# A nanobody on the helical face of the sigma factor SigM

The site on this target poses a mixed chemical problem. Greasy side chains line its helices, but arginines, a lysine and glutamates stand among them. A binder has to cover the greasy surface with its own nonpolar groups without stranding the charges, and ideally pair with some of them.

The target is SigM, a bacterial RNA polymerase sigma factor, a type of protein that directs the polymerase to its promoters. The binder is a nanobody, a single antibody domain that makes most of its contacts through three loops, CDR1 to CDR3. Every structure and every verdict below came from computation, and nothing was measured in the laboratory.

Target sequence: MNLKVKRRKGQFEKIYDSCKNRIYNYLYRMTGDKEEAADLTQEVFLKAYRGLDNFNGRADITTWIYKIAINTYRNILRVKKPQITSLENNNENEISIIYKSIPQLKQVEVKELEGCMQKFLNDLPDTYRIPLILYELQGLRIHEISEIMNVSDNNIKIRLVRARVKLKEIMCTQCCYFNPKNPCNCKGEDWNAK

Starting nanobody sequence: QVQLVESGGGVVQPGRSLRLSCAASGSFLMILAMGWYRQAPGKQRELVASINDLLDTTNYADSVKGRFTISRDNSKNTMYLQMNSLKPEDTAVYYCYAVVLRFGRNGGFAVSDYWGQGTQVTVSS

Predicted complex (target, then binder):
């Protein structure tokens, strides 16, 4: 009896140590909020511990944890998510000269671009946002994502293409970093309403 | 990683035309800008033409204005350079260049630039 409990605890600790940071980073990119991501991460691993007996070892453990994370995100969020604060000015002299080799292109601060990109990710529908984050940010392979989301590999490939198209559309209409005639409001909630 | 593959170079007589192509492939979120550079023997690499992918605006070196036209096919991530009324002074290796937005390894965003391997254009009688 104590040997089964010790084995289960040891198995869970290995899962937690191997996945915690990945799950946190996934949830952070889904929510855009560090404290919300931390809370959701705790809930994911509580659910994983309680469900460990239902995990039969045939499926990949990483796939199983991501399924819990996706479901936990959907089930916990019941109200409009708080807006992301992107007005961070941390007094760093962080200058990104992205287009030195092509004249007339706008220079972009790396931190400012990061803030804008999280806001644009939040505007994507989940059908595009989830596979984009899993593939591009988490480094999962197409077949791993297709298993997690219960769709075909080709469906994931199509979603990734559409996600990039939609994300470019959002950036073109809402961000001065790539269109100097657009208002540059990546730090606020005032998107180009018209 | 991102790859840029040029094609369409060759040897032509003065006054003739060539069309260069550059196809971008690999893992990236979007192309921010693309351009053509050229390097003649003994000279530094110089910008020939560029396009801002988001604005569909173009820029040309003075030496090629009115003769060269840059364009893009967004469905294929391919950029073209139509080179008309070619002169011996246009002889160079032409390089495709792109600036892309991609996801970084640490869960952030990165901007990276890439070069093609170059394609030779020779204008001679």
């Amino acid at each position: 009896m104590n040997l089964k409990v010790k084995r289960r605890k040891g198995q869970f600790e290995k899962i937690y140590d191997s996945c915690k940071n990945r799950i946190y980073n996934y949830l952070y990119r889904m929510t855009g909020d560090k404290e919300e991501a931390a809370d959701l991460t705790q809930e994911v691993f509580l659910k994983a511990y309680r469900g460990l007996d239902n995990f039969n070892g045939r499926a990949d453990i990483t796939t199983w944890i991501y399924k819990i994370a996706i479901n936990t995100y959907r089930n916990i969020l019941r109200v409009k998510k708080p807006q992301i604060t992107s007005l961070e000015n941390n007094n760093e002299n962080e200058i990104s000269i992205i287009y030195k080799s092509i004249p007339q292109l706008k220079q972009v601060e790396v931190k400012e671009l990061e803030g804008c990109m999280q806001k644009f990710l939040n505007d994507l529908p989940d059908t595009y946002r989830i596979p984009l984050i899993l593939y591009e940010l988490q480094g999962l392979r197409i077949h791993e994502i297709s298993e997690i989301m219960n769709v075909s590999d080709n469906n994931i490939k199509i979603r990734l293409v559409r996600a990039r198209v939609k994300l470019k559309e959002i950036m073109c209409t809402q961000c001065c970093y790539f269109n100097p005639k657009n208002p540059c409001n990546c730090k606020g909630e005032d998107w180009n309403a018209k | 990683q991102v790859q840029l593959v040029e094609s369409g170079g060759g040897v032509v007589q003065p006054g003739r035309s060539l069309r260069l192509s550059c196809a971008a492939s690999g893992s990236f979120l979007m192309i921010l800008a693309m351009g053509w550079y050229r390097q003649a023997p003994g000279k530094q690499r110089e910008l020939v033409a560029s396009i801002n992918d988001l604005l569909d605006t173009t820029n040309y070196a003075d030496s090629v204005k009115g003769r060269f036209t840059i364009s893009r096919d967004n469905s294929k991530n391919t950029m073209y350079l139509q080179m008309n009324s070619l002169k011996p002074e246009d002889t160079a290796v032409y390089y495709c260049y792109a600036v892309v937005l991609r996801f970084g390894r640490n869960g952030g965003f990165a901007v990276s630039d890439y070069w093609g391997q170059g394609t030779q254009v020779t204008v001679s009688s």

Numbering runs sequentially along each chain, not by an antibody scheme. On the target, L121, L132, L137, L167 and M171 supply much of the greasy surface, while R29, E114, E136, R164 and K168 supply the charge. I102 and F178 add nonpolar patches in loops. In the starting model, the binder's CDR1 lay near E136 and L167, its CDR2 near C172 and F178, and its CDR3 along R29, M117 and L121. Each mutant below was compared with the template, meaning the best design up to that point.

## 1. S50->F

The first mutant carried one CDR2 mutation, S50->F, and scored above the template. The binder's S50 had made only marginal contact with the target's I102, whereas F50 packed against it. The likely reason is that a large aromatic ring covers a greasy isoleucine better than a small polar serine does. The pose also moved: the binder's F103 gave up L132 and gained R29. F50 was carried forward.

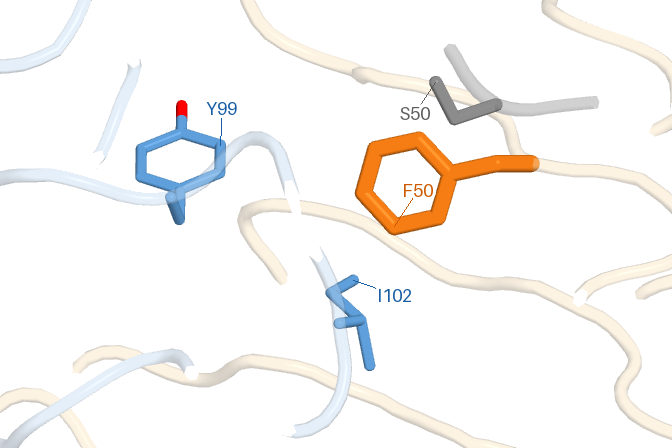
Close-up of S50->F, with the old side chain in gray, the new one in orange and target residues Y99 and I102 in blue. The close-ups each come from a single predicted structure, whose polar contacts are dashed; the discussion ignores those that don't recur across predictions.

## 2. N52->Y and N106->L

This mutant paired N52->Y in CDR2 with N106->L in CDR3. It was predicted to bind worse, and the template stood. In the template, N52 only grazed the target's Y99 and N106 only grazed N25, so neither had much contact to lose. The model could not place the mutant reliably, and the contacts do not explain the drop or say which mutation caused it.

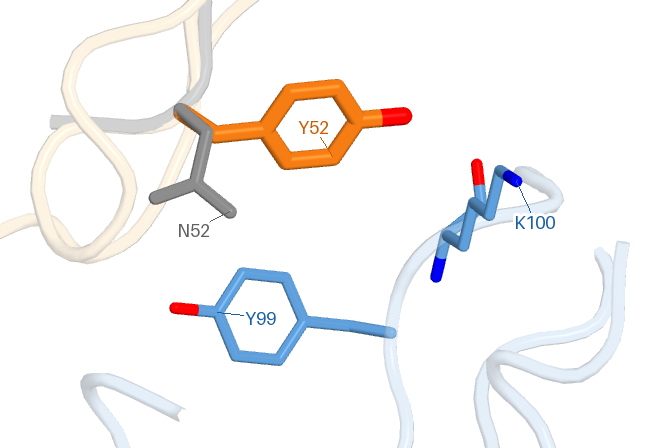
Close-up of N52->Y, laid onto the earlier design's pose, with target residues Y99 and K100.

## 3. V111->T

Here a single CDR3 residue changed, V111->T. The mutant was less likely to bind, by the model, and was dropped. V111 had packed on the target's I97, a purely greasy contact. Threonine is close to valine in size but carries a hydroxyl, so the added polarity probably suited this spot poorly. No dependable pose was available to confirm that.

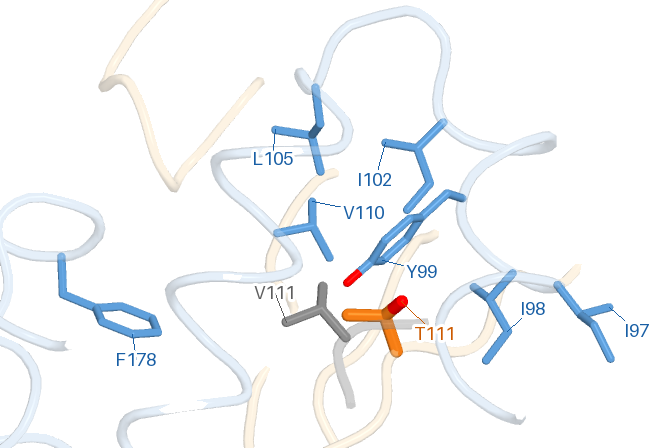
Close-up of V111->T, with target residues I97, I98, Y99, I102, L105, V110 and F178.

## 4. L29->F, Y97->D and G108->P

Three mutations came together: L29->F in CDR1, and Y97->D and G108->P in CDR3. The mutant scored below the template, which stayed in place. F29 held the target's L132 and E136 and also reached R164 and L167, while P108 packed on R29. Against that, D97 lost the packing Y97 had made on I102. The pose shifted, and the binder's S27 and the backbone of F28 both lost hydrogen bonds to E136. Those lost polar contacts may have outweighed the added packing, but the three mutations cannot be separated.

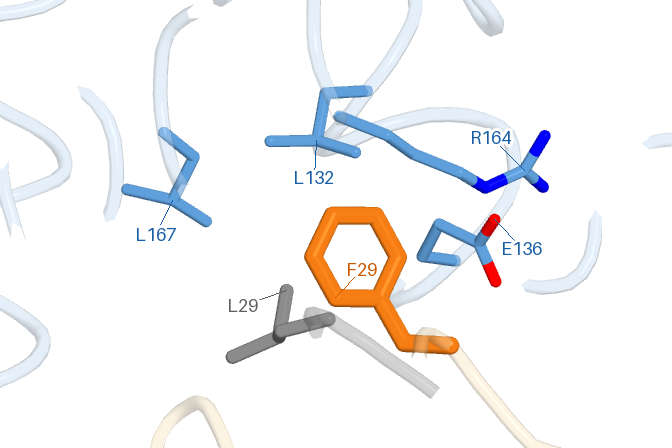
Close-up of L29->F, with target residues L132, E136, R164 and L167.

## 5. N52->H and V111->I

This mutant combined N52->H in CDR2 with V111->I in CDR3, and it too was predicted to bind worse than the template. N52 had barely met the target's Y99, while V111 packed on I97. Isoleucine keeps the greasy character of valine, so polarity cannot be the complaint here; its extra bulk might be. With no trustworthy pose and two mutations at once, that remains a guess.

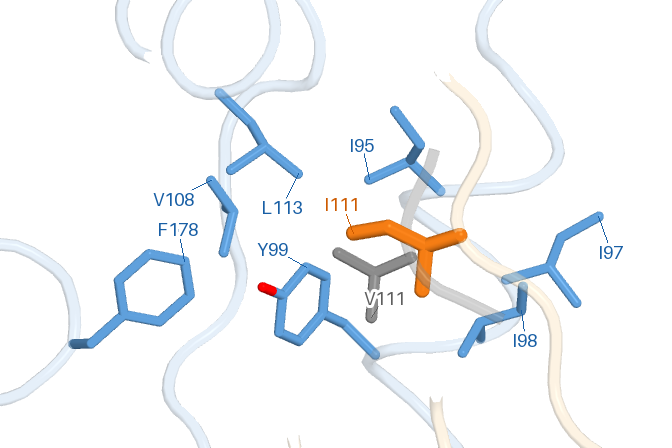
Close-up of V111->I, with target residues I95, I97, I98, Y99, V108, L113 and F178.

## 6. G107->A

One CDR3 mutation was made, G107->A. The mutant scored above the template and replaced it, so A107 joined F50. Glycine had offered only a backbone hydrogen bond to the target's R29. Alanine kept that bond and packed its methyl group on N25 and L137. A small nonpolar group probably filled space that glycine left open. The binder's Y97 also gained a hydrogen bond to the backbone of I102.

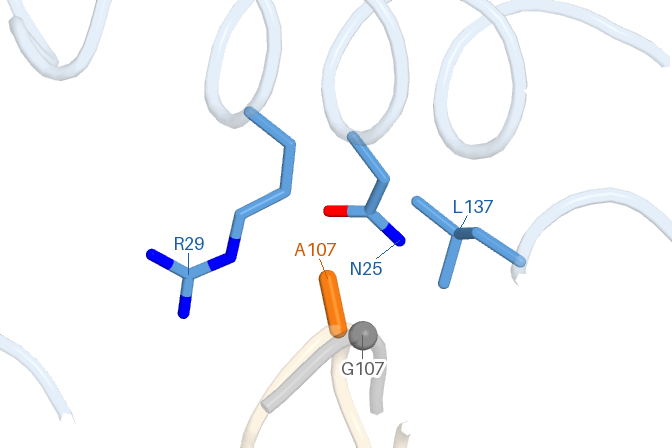
Close-up of G107->A, with target residues N25, R29 and L137.

## 7. L29->F, L54->F and V111->M

Three nonpolar residues were exchanged for other nonpolar ones: L29->F, L54->F and V111->M. The result fell far below the template. L29 had packed on the target's L132 and E136, L54 on C172 and F178, and V111 had shared a backbone hydrogen bond with V108. All three replacements are bulkier, so crowding is a reasonable suspicion. The model settled on no clear pose, however, and the blame cannot be assigned to one position.

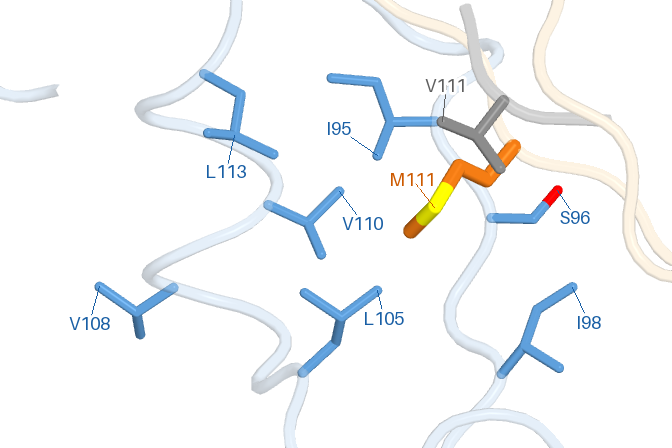
Close-up of V111->M, with target residues I95, S96, I98, L105, V108, V110 and L113.

## 8. Y97->L

This mutant changed only Y97->L in CDR3. It scored level with the template and was not carried forward. Y97 had packed on the target's I102 and hydrogen-bonded to its backbone; L97 made no lasting contact at all. Since losing both interactions cost nothing visible in the score, they probably contributed little, although the pose moved as well.

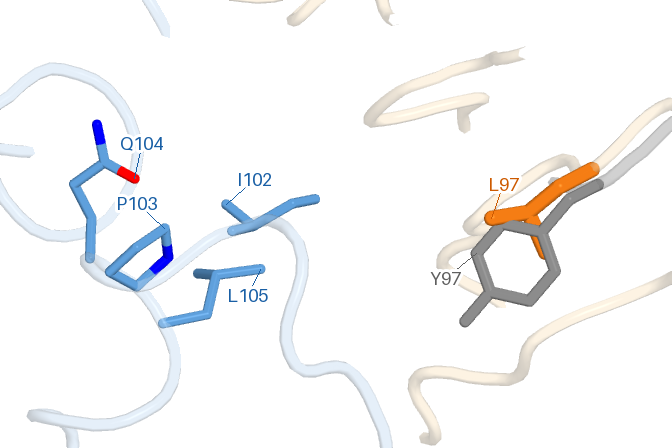
Close-up of Y97->L, with target residues I102, P103, Q104 and L105.

## 9. F109->L

A single CDR3 mutation, F109->L, left the mutant much less likely to bind, by the model, and the template was kept. F109 had packed on the target's R29, E114, M117 and L121, and had shared a backbone hydrogen bond with V110. Leucine is smaller and lacks the aromatic ring, but it is still greasy. That difference alone does not obviously account for so large a fall, and the mutant's own contacts could not be read with confidence.

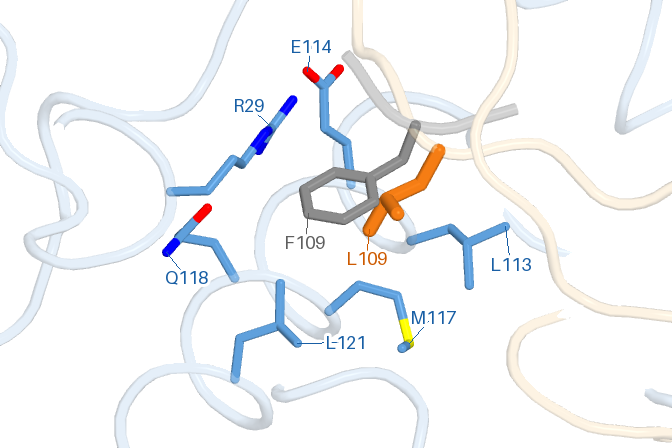
Close-up of F109->L, with target residues R29, L113, E114, M117, Q118 and L121.

## 10. S27->R

The mutation S27->R in CDR1 was predicted to bind far worse, and the template held. The binder's S27 had hydrogen-bonded to the target's E136, both to its side chain and to its backbone. Arginine carries a charge opposite to that of glutamate, so charge does not explain the loss. Its much greater size may have disturbed a spot that suited a small hydroxyl, though no firm pose showed where it went.

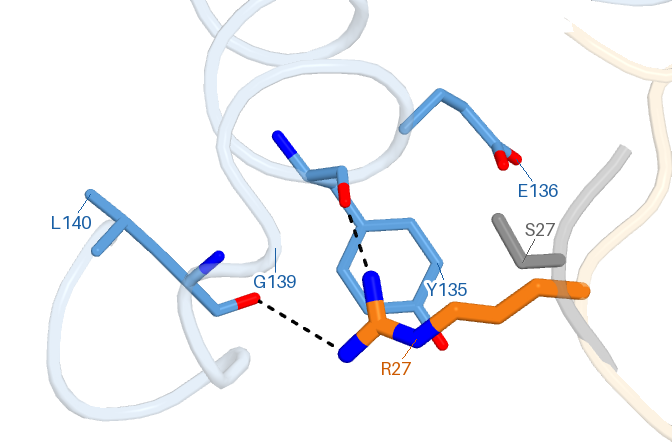
Close-up of S27->R, with target residues Y135, E136, G139 and L140.

## 11. L29->F and F50->I

Here L29->F in CDR1 was joined by F50->I in CDR2, and the mutant scored far below the template. L29 had packed on the target's L132 and E136, and F50 on I102. Isoleucine at 50 is nonpolar but smaller than phenylalanine and has no ring, so weaker cover of I102 is one possible cause. The change at 29 is another, and without a reliable pose the two cannot be told apart.

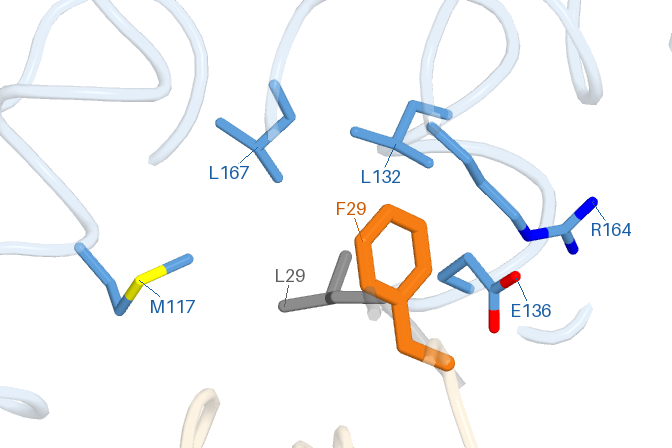
Close-up of L29->F, with target residues M117, L132, E136, R164 and L167.

## 12. M30->L and L54->I

This mutant joined M30->L in CDR1 to L54->I in CDR2. It was more likely to bind, by the model, and both mutations entered the template. L30 kept the target's L167, K168 and M171 and added R164; I54 kept C172 and F178 and added M171. As the pose shifted, the binder's D56 formed a salt bridge with K168, and the backbone of L29 a hydrogen bond to R164. The new pairing of opposite charges probably helped, but credit belongs to the two mutations jointly. The Y97 hydrogen bond to I102 disappeared.

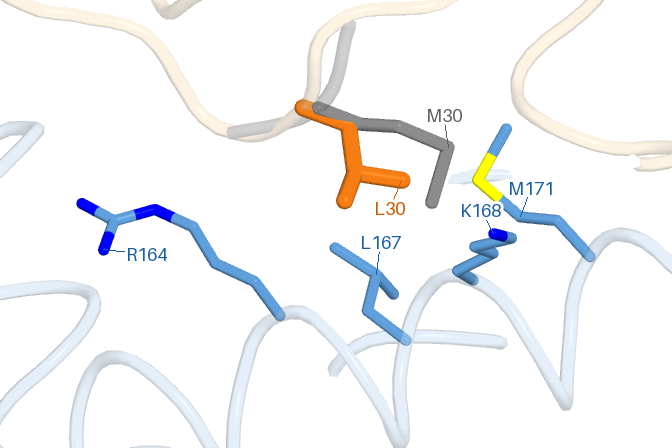
Close-up of M30->L, with target residues R164, L167, K168 and M171.

## 13. N59->H and A107->L

N59->H in CDR2 and A107->L in CDR3 were made together, and the mutant was predicted to bind worse than the template. N59 had hardly reached the target's Q104, and H59 made no lasting contact. L107 kept the backbone hydrogen bond to R29 and the packing on N25, but exchanged L137 for Y28. The binder's V111 also lost Y99. Leucine may be too large for the place that alanine filled, though H59 cannot be cleared.

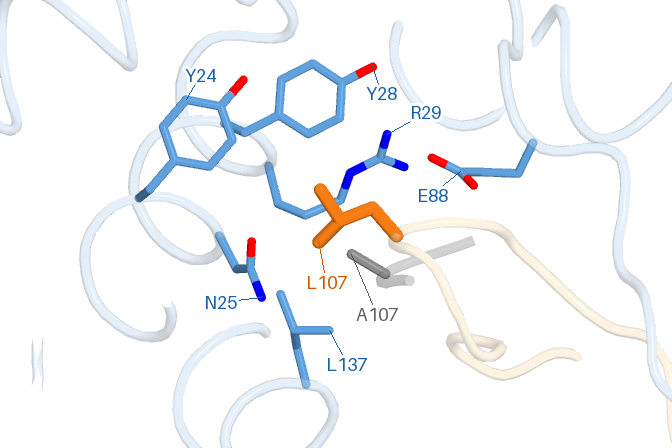
Close-up of A107->L, with target residues Y24, N25, Y28, R29, E88 and L137.

## 14. I54->L, D56->G and G104->A

Three mutations were combined: I54->L and D56->G in CDR2, and G104->A in CDR3. The mutant scored far below the template, which was retained. L54 held the target's F178 but lost M171 and C172, and G56 could not form the salt bridge that D56 had made with K168. Residue 104 touched nothing steadily before or after. The pose shifted, and S27 lost its hydrogen bond to the backbone of E136. Leaving K168 without its acidic partner is a likely contributor, but not a proven sole cause.

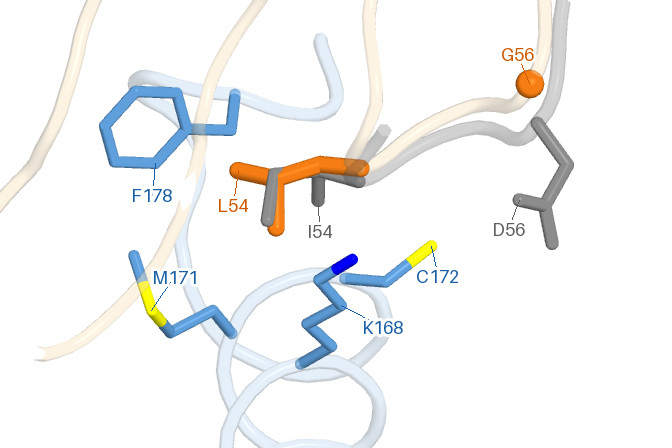
Close-up of I54->L and D56->G, with target residues K168, M171, C172 and F178.

## 15. G108->E and D113->S

This mutant carried two CDR3 mutations, G108->E and D113->S, and scored about even with the template, so neither was kept. G108 had brushed the target's R29 and E114; E108 brushed only R29. Residue 113 had no steady contact in either form. An acid near an arginine could in principle pair with it, but the model showed no such bond, which fits the flat result. In the shifted pose F50 lost P103, L101 lost M171 and V111 lost Y99, without a visible penalty.

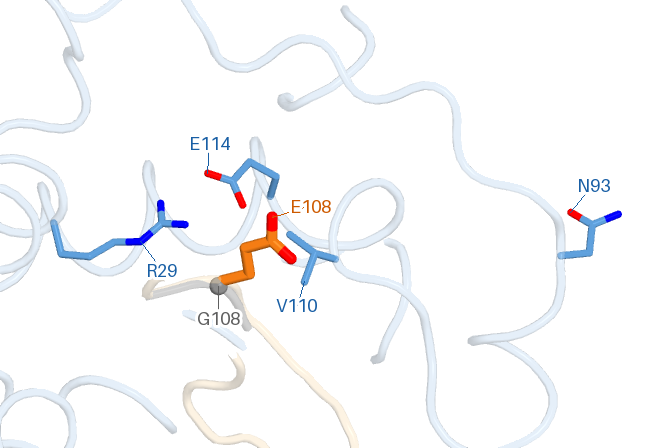
Close-up of G108->E, with target residues R29, N93, V110 and E114.

## 16. L55->V, Y97->L and F109->L

L55->V in CDR2 was combined with Y97->L and F109->L in CDR3. The mutant scored above the template, and all three mutations were kept. V55 still packed on the target's N179, while L97 lost I102. L109 held R29, M117 and L121, gave up L113 and E114, and gained Q118. Elsewhere, the binder's N52 gained a hydrogen bond to the backbone of F178, and L32 gained packing on M171. These gains may explain the result, but no single mutation can claim it. F109->L had done badly alone in an earlier template, so its effect seems to depend on its surroundings.

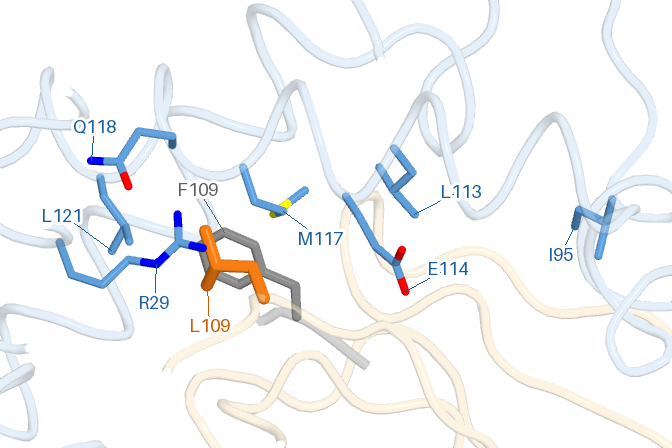
Close-up of F109->L, with target residues R29, I95, L113, E114, M117, Q118 and L121.

## The final design

The last mutant was the best overall, and it was predicted to bind far better than the starting nanobody. The model's confidence in its interface was only moderate.

Final nanobody sequence: QVQLVESGGGVVQPGRSLRLSCAASGSFLLILAMGWYRQAPGKQRELVAFINDIVDTTNYADSVKGRFTISRDNSKNTMYLQMNSLKPEDTAVYYCLAVVLRFGRNAGLAVSDYWGQGTQVTVSS

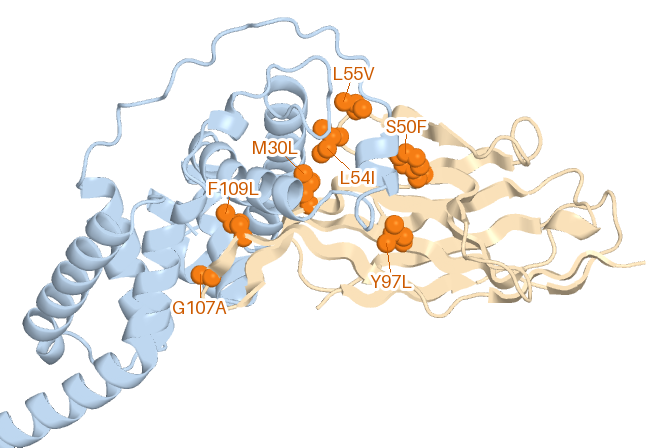
The whole final complex, with the target in pale blue, the binder in pale orange and the side chains that differ from the start as orange spheres.

## What this target wants from a binder

The predictions favored a greasy core with a few well-placed polar contacts. In CDR1, leucines at 29 and 30 covered the target's L132 and L167. Phenylalanine at 29 lost every time, though always in company. Serine at 27 suited E136, and arginine there was strongly disfavored.

In CDR2, the predictions favored isoleucine at 54, against M171, C172 and F178, and aspartate at 56, opposite K168, though both were judged only in combinations. Phenylalanine at 50 helped by itself, yet its packing was no longer prominent in the final model, so its role there is less certain.

In CDR3, alanine at 107 was favored over glycine, and leucine there looked too large. Valine at 111 outscored threonine by itself, and isoleucine and methionine in combinations. Position 109 needs a nonpolar side chain facing M117 and L121, but whether phenylalanine or leucine is better seems to depend on the rest of the design. Position 97 tolerated leucine and appears to matter little.

Overall, the predictions advise against extra bulk where a small residue already fits, polarity against the greasy patches, and the loss of the acid facing K168.